Minibinder mutations against a DUF4442 domain-containing protein

The target is a DUF4442 domain-containing protein from Bacteroidota, possibly a single domain of a longer chain. Its binding site combines an exposed strand edge with a neighbouring, largely nonpolar surface formed mostly by helices.

Target sequence: MLNKLPAAFFAGLRIEFFNETKAAVAVKQKWFNKNPFGSVYFAVLTMAAEMSTGVLCMANIYKRNPAVSMLVIKTEAVFYKKATGKILFTCLNGTAITALIDDAIATGEGRTIACQSTGRNEAGEIVAEIYCTWSFKVKTIKQ

Starting binder, 63 residues: QEVRFSLDFEGNEELERFQEEHQDAAFEAFEESGDDSLDAFIDMFMDMFAKTSAEQFKLALQN

The binder's N-terminal strand and the loop after it pair with the target backbone from I73 to F79. Its first helix runs past target L71, K139 and Y62, and its second lies across target M47, M51 and M58. All structures and binding outcomes here are computed, and none is measured.

Each mutant is made from the working design, the best binder so far, and replaces it only if predicted to bind better. Mutated positions always belong to the binder.

Mutant 1. For L to F at position 7 and D to L at position 43, predicted binding is essentially unchanged from the working design. Binder F7 keeps the strand's backbone hydrogen bond to target T75. In the second helix, L43 gives up the aspartate's contacts with target L2 and N3, which suggests that these are dispensable. Neither mutation is kept.

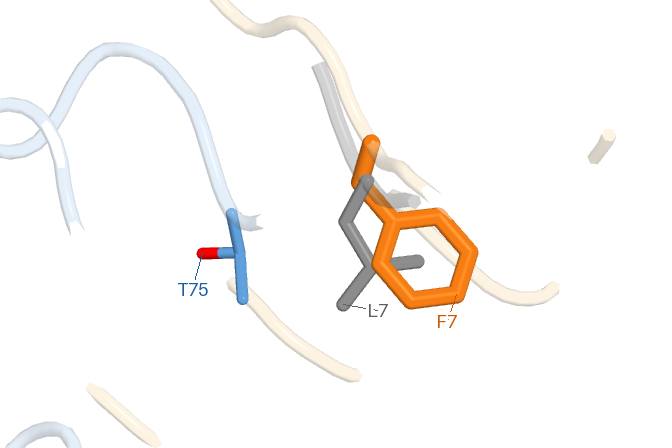
L to F at position 7 beside target T75, with the old side chain gray, the new one orange and the target blue. Only one of the repeated predictions is pictured each time, with dashes for its possible hydrogen bonds; the text goes by what most predictions agree on, which may be fewer bonds.

Mutant 2. Relative to the working design, F to H at position 9 and F to Y at position 27 make the modelled interaction weaker. Binder H9, in the loop, still meets target I73. In the first helix, Y27 trades contact with target M58, I61 and Y62 for a hydrogen bond to the target V68 backbone. That may be a poor exchange, although neither mutation is tested alone.

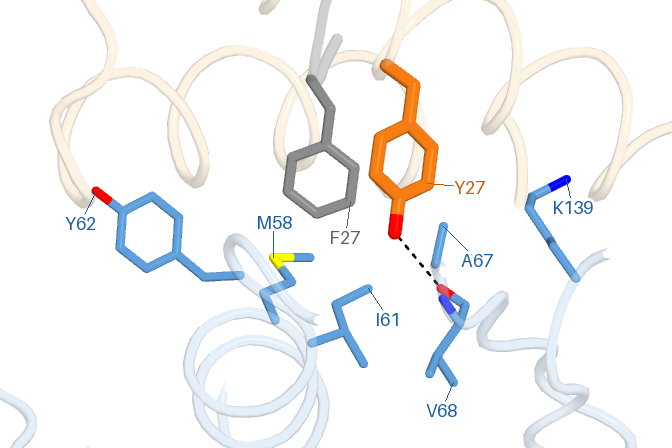
F to Y at position 27, with target M58, I61, Y62 and V68.

Mutant 3. Following F to R at position 41 and D to N at position 47, the target is expected to be bound far worse. Binder F41, in the second helix, sits among target F18, M58, A59 and Y62, whereas arginine retains only Y62. Binder D47 merely grazes target K4, so a charge in place of the aromatic ring is the likelier cause.

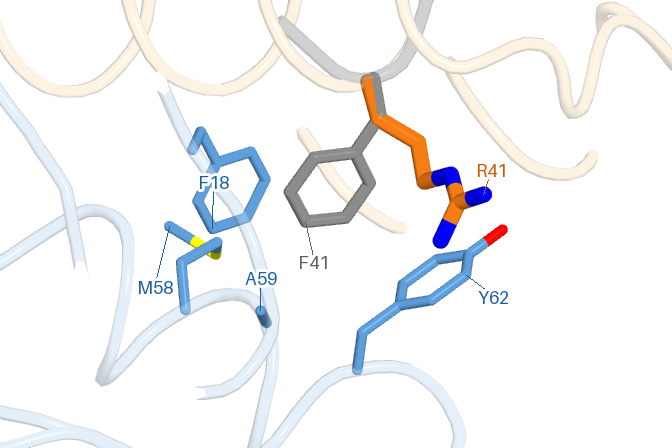
F to R at position 41, with target F18, M58, A59 and Y62.

Mutant 4. With E to M at position 2 and F to R at position 41, the computed association deteriorates sharply. Binder M2 lies against target V78 and Y80 just as the glutamate does, while R41 finds no lasting contact. Suspicion again falls on the arginine, which this mutant shares with the previous one.

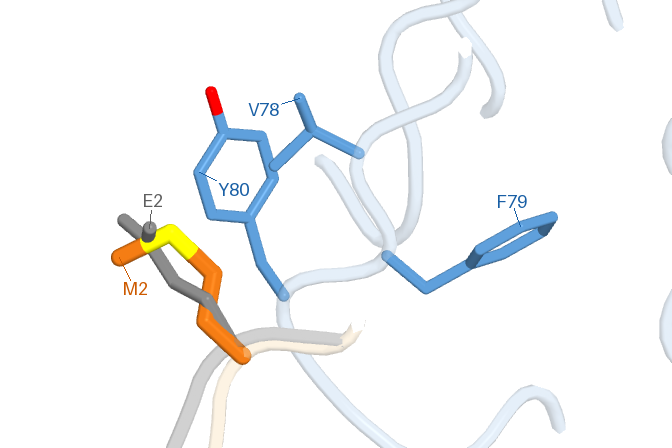
E to M at position 2, with target V78, F79 and Y80.

Mutant 5. For R to M at position 4 and Q to L at position 23, predicted binding deteriorates. Position 4 touches target V78 either way. In the first helix, leucine reaches target M58, I61 and S69 but cannot make the glutamine's hydrogen bond to the target M70 backbone. Losing that bond plausibly outweighs the added contact.

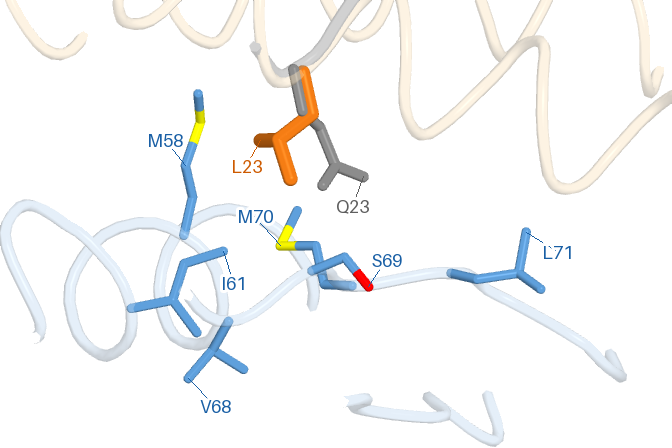
Q to L at position 23, with target M58, I61, S69 and M70.

Mutant 6. Relative to the working design, M to F at position 44 makes the predicted interaction weaker. Binder M44 reaches from the second helix to target L2 and M58, and phenylalanine holds neither. A flexible chain seems to fit here better than a rigid ring, though both are nonpolar.

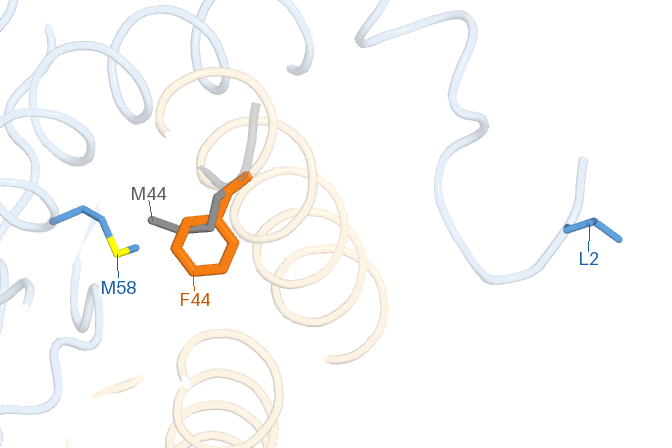
M to F at position 44, with target L2 and M58.

Mutant 7. Following F to W at position 30 and F to T at position 45, the target is expected to be bound less well. Binder W30 keeps target Y62 and adds K63. Binder F45 covers target I15, M51, G54, V55 and M58, but the small, polar threonine reaches only M58. Uncovering this patch probably hurts, though the paired mutation and a shift in the binder's placement blur the cause.

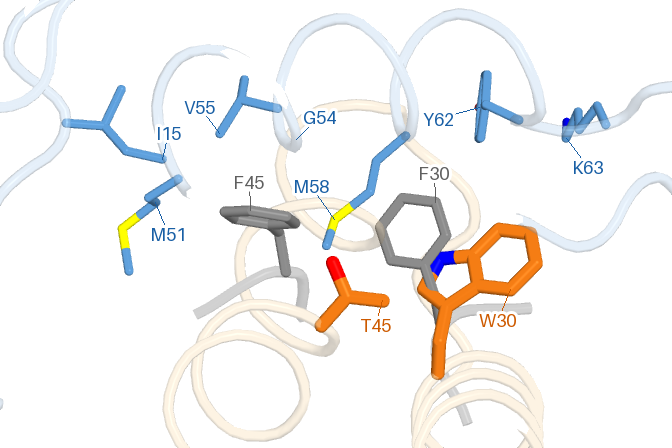
F to T at position 45 and F to W at position 30, with target I15, M51, M58, Y62 and K63.

Mutant 8. With V to G at position 3 and L to M at position 7, the modelled association improves. Glycine loses the valine's side-chain contacts with target F42 and F79 but preserves the backbone bond to F79. Methionine adds side-chain contact with target T75, and binder E2 gains a backbone bond to target F79. The strand may settle better, though neither mutation can be credited alone. Both enter the working design.

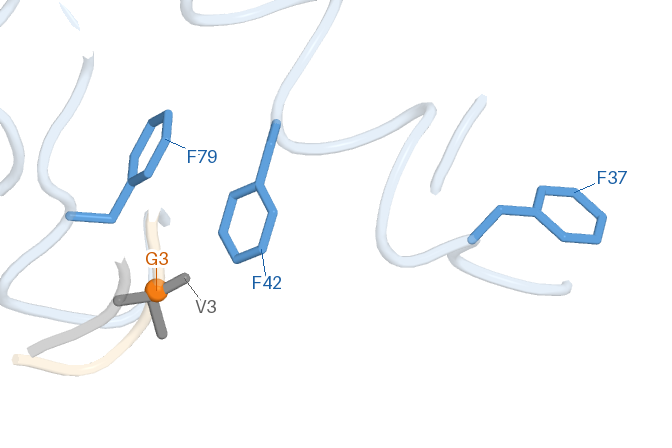
V to G at position 3, with target F37, F42 and F79.

Mutant 9. For F to A at position 5 and F to I at position 41, predicted binding deteriorates greatly. Alanine keeps the strand's backbone bond to target A77 but loses the ring's contacts with target F42, A43 and T46. Isoleucine, although nonpolar, fails to engage the patch around target F18 and M58. Either loss could account for much of the drop.

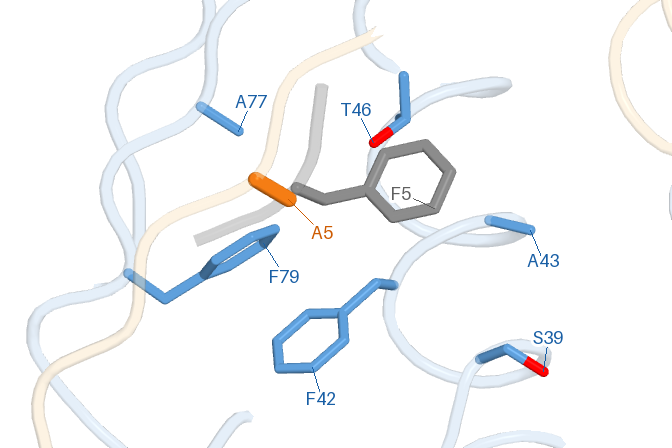
F to A at position 5, with target F42, A43, T46 and A77.

Mutant 10. Relative to the working design, F to L at position 57 makes the computed interaction stronger. Late in the second helix, leucine stays against target M47 and lets go of A43 and T46. Neighbouring binder Q56 gains a hydrogen bond to target E50 and contact with V72, so the smaller side chain may let the helix seat better. L57 is carried forward.

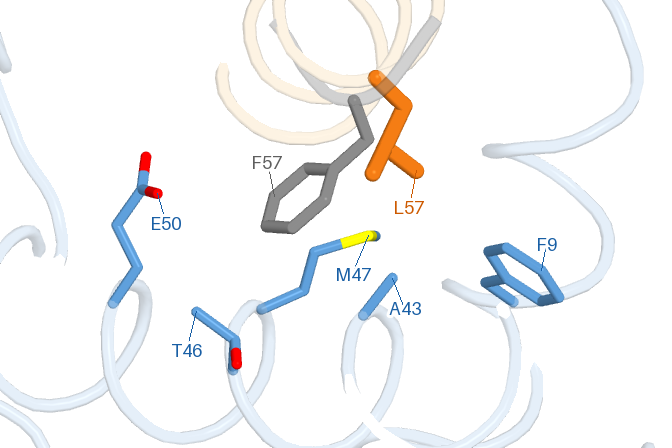
F to L at position 57, with target A43, T46, M47 and E50.

Mutant 11. Following E to R at position 2 and F to M at position 49, the target is expected to be bound far worse. Position 2 remains against target Y80. In the second helix, M49 keeps target E50 and M51 and reaches W134, but loses the ring's contacts with target F10 and M47. This mutant alone cannot separate the two effects.

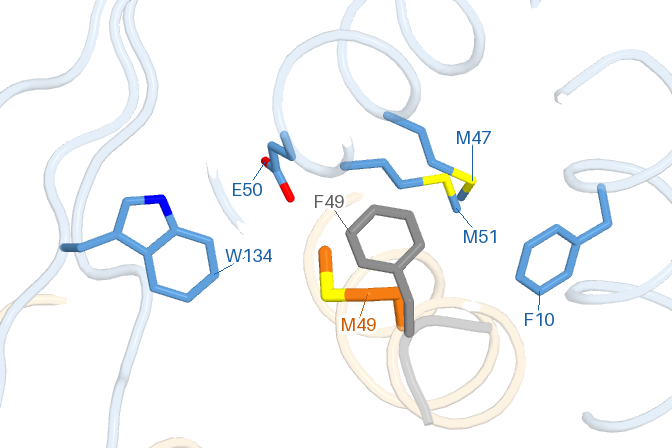
F to M at position 49, with target F10, M47, E50, M51 and W134.

Mutant 12. With F to M at position 49 alone, the modelled association deteriorates. Methionine touches target M51 and W134 while leaving F10, M47 and E50, so it appears an incomplete substitute for the broad ring. The drop is milder than in mutant 11, implying a further cost from binder R2 that its own contacts do not explain.

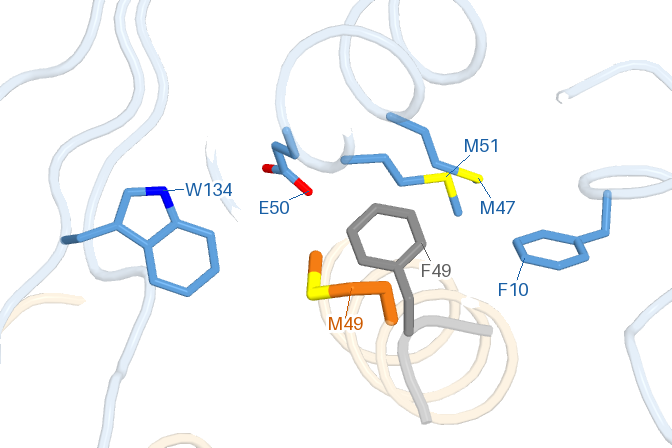
F to M at position 49, among target F10, M47, M51 and W134.

Mutant 13. For F to D at position 41, predicted binding deteriorates steeply. Aspartate keeps none of the ring's contacts with target F18, M58, A59 and Y62. This single mutation isolates the position, and together with the arginine and isoleucine mutants it suggests that the patch needs both nonpolar character and the reach of a ring.

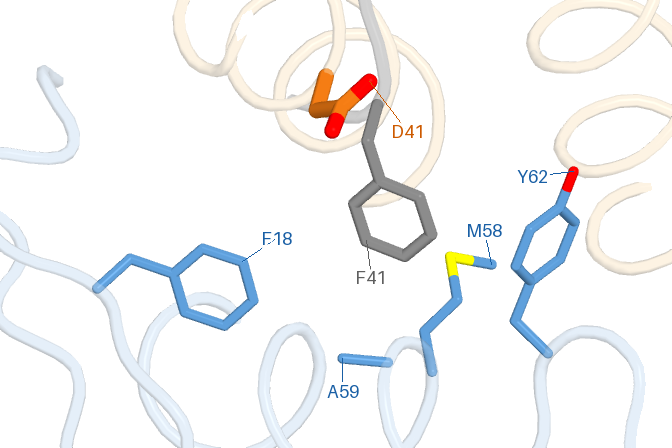
F to D at position 41, with target F18, M58, A59 and Y62.

Mutant 14. Relative to the working design, F to L at position 49 makes the predicted interaction much weaker. Leucine retains target E50 and M51 but, like methionine, misses F10 and M47. Binder Q56 also loses its hydrogen bond to target E50. Hydrophobicity alone seems insufficient without the ring's size and shape.

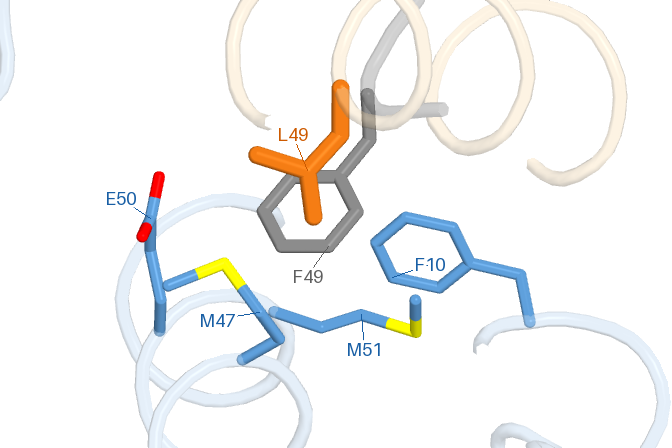
F to L at position 49, with target F10, M47, E50 and M51.

Mutant 15. Following S to T at position 53 and L to F at position 57, the target is expected to be bound less well. Threonine rests against target M47, which serine only brushes, and the restored phenylalanine regains target A43 and T46. The added contacts do not explain the decline, but it agrees with the preference for leucine in mutant 10.

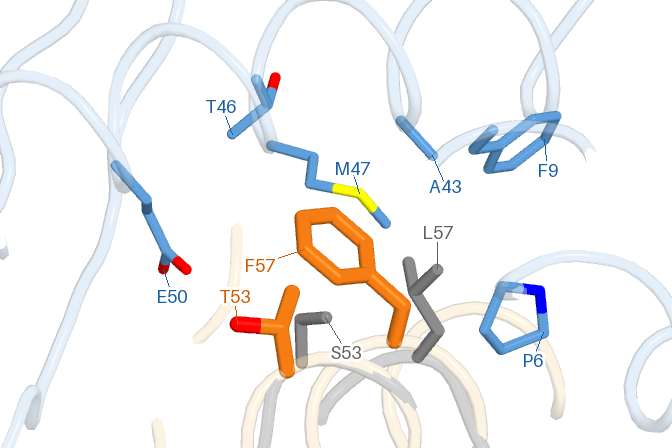
L to F at position 57 and S to T at position 53, with target A43, T46 and M47.

Mutant 16. With F to V at position 27 and F to M at position 49, the computed association deteriorates. Valine keeps target Y62 but falls short of M58 and I61, and methionine again leaves target F10 and M47. Since binder M49 is unfavorable by itself, no separate cost can be assigned to the valine.

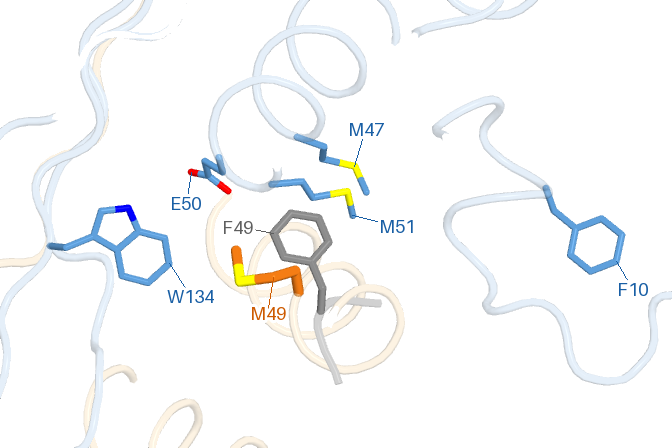
F to M at position 49, beside target F10, M47, E50 and M51.

Mutant 17. For E to W at position 31, predicted binding deteriorates greatly. Binder E31, in the first helix, lies against target Y62 and hydrogen bonds to it. Tryptophan loses both interactions and only skims target K63, which suggests that bulk cannot replace a well-placed acceptor for the tyrosine hydroxyl.

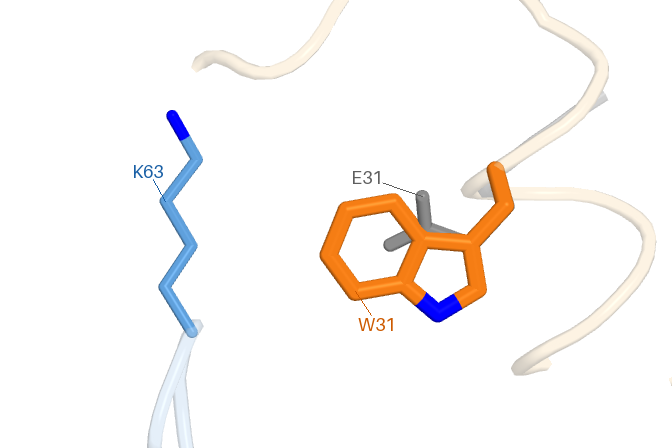
E to W at position 31 near target K63, with the old binder laid onto the new pose.

Mutant 18. Relative to the working design, M to F at position 7 makes the modelled interaction much weaker. Backbone pairing with target T75 survives, but side-chain contact and a further hydrogen bond to T75 disappear, and binder L57 leaves target M47. Phenylalanine is tolerated in place of leucine in mutant 1, so the cost here may reflect methionine's particular fit or the changed surroundings.

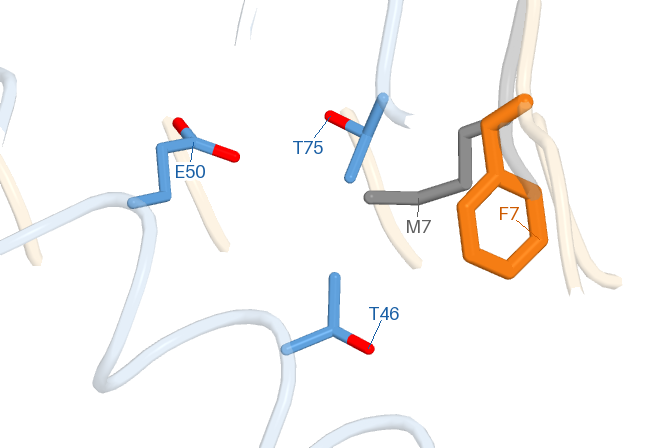
M to F at position 7, with target T46, E50 and T75.

Mutant 19. Following A to I at position 54, the target is expected to be bound far worse. Binder A54, in the second helix, sits against target P6, whereas isoleucine meets target L5 instead. The branched side chain may be too large for this close approach, though the contacts alone do not explain so large a drop.

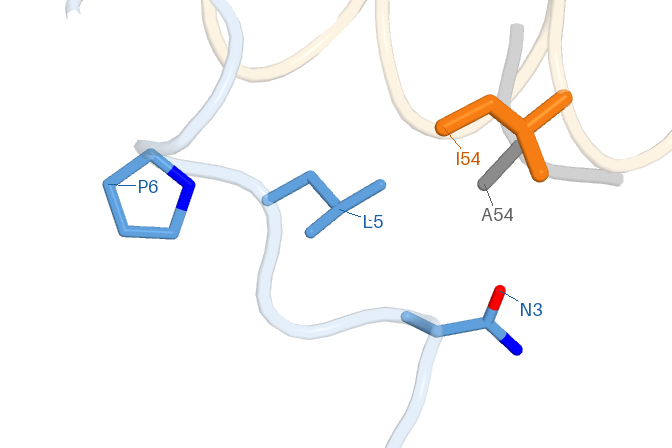
A to I at position 54, with target N3, L5 and P6.

The best design overall is mutant 10, which carries V to G at position 3, L to M at position 7 and F to L at position 57. It is predicted to bind far better than the starting binder, and its interface is modelled with confidence.

Final sequence: QEGRFSMDFEGNEELERFQEEHQDAAFEAFEESGDDSLDAFIDMFMDMFAKTSAEQLKLALQN

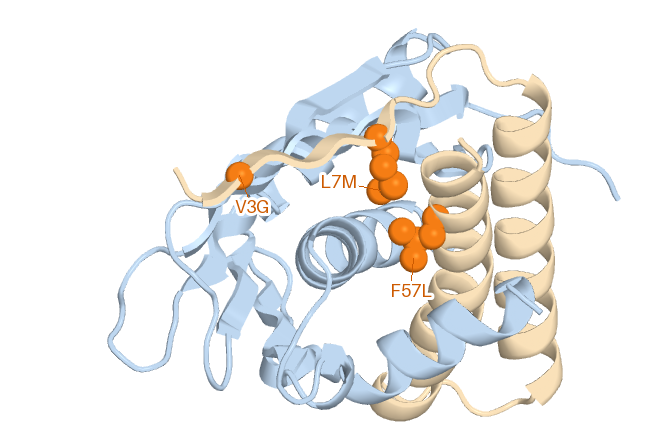
The final complex, with the target pale blue, the binder pale orange and the side chains that differ from the start as orange spheres.

The predictions favor a binder that pairs with the target's strand edge and covers the adjoining nonpolar surface with aromatic rings. The clearest cases are binder F41, against target F18, M58, A59 and Y62, and binder F49, against target F10, M47 and M51. Binder F5, F27 and F45 also appear useful, though that evidence comes from paired mutations. Among polar residues, the predictions favor binder E31 for its bond to target Y62, and probably Q23 for its bond to the target M70 backbone.

Elsewhere on the binder they favor small or flexible side chains: methionine at 7 together with glycine at 3, methionine at 44, alanine at 54 and leucine at 57. The changes to avoid in this design are charge at 41, nonaromatic replacements at 49, tryptophan at 31, branched bulk at 54, and phenylalanine at 7, 44 or 57.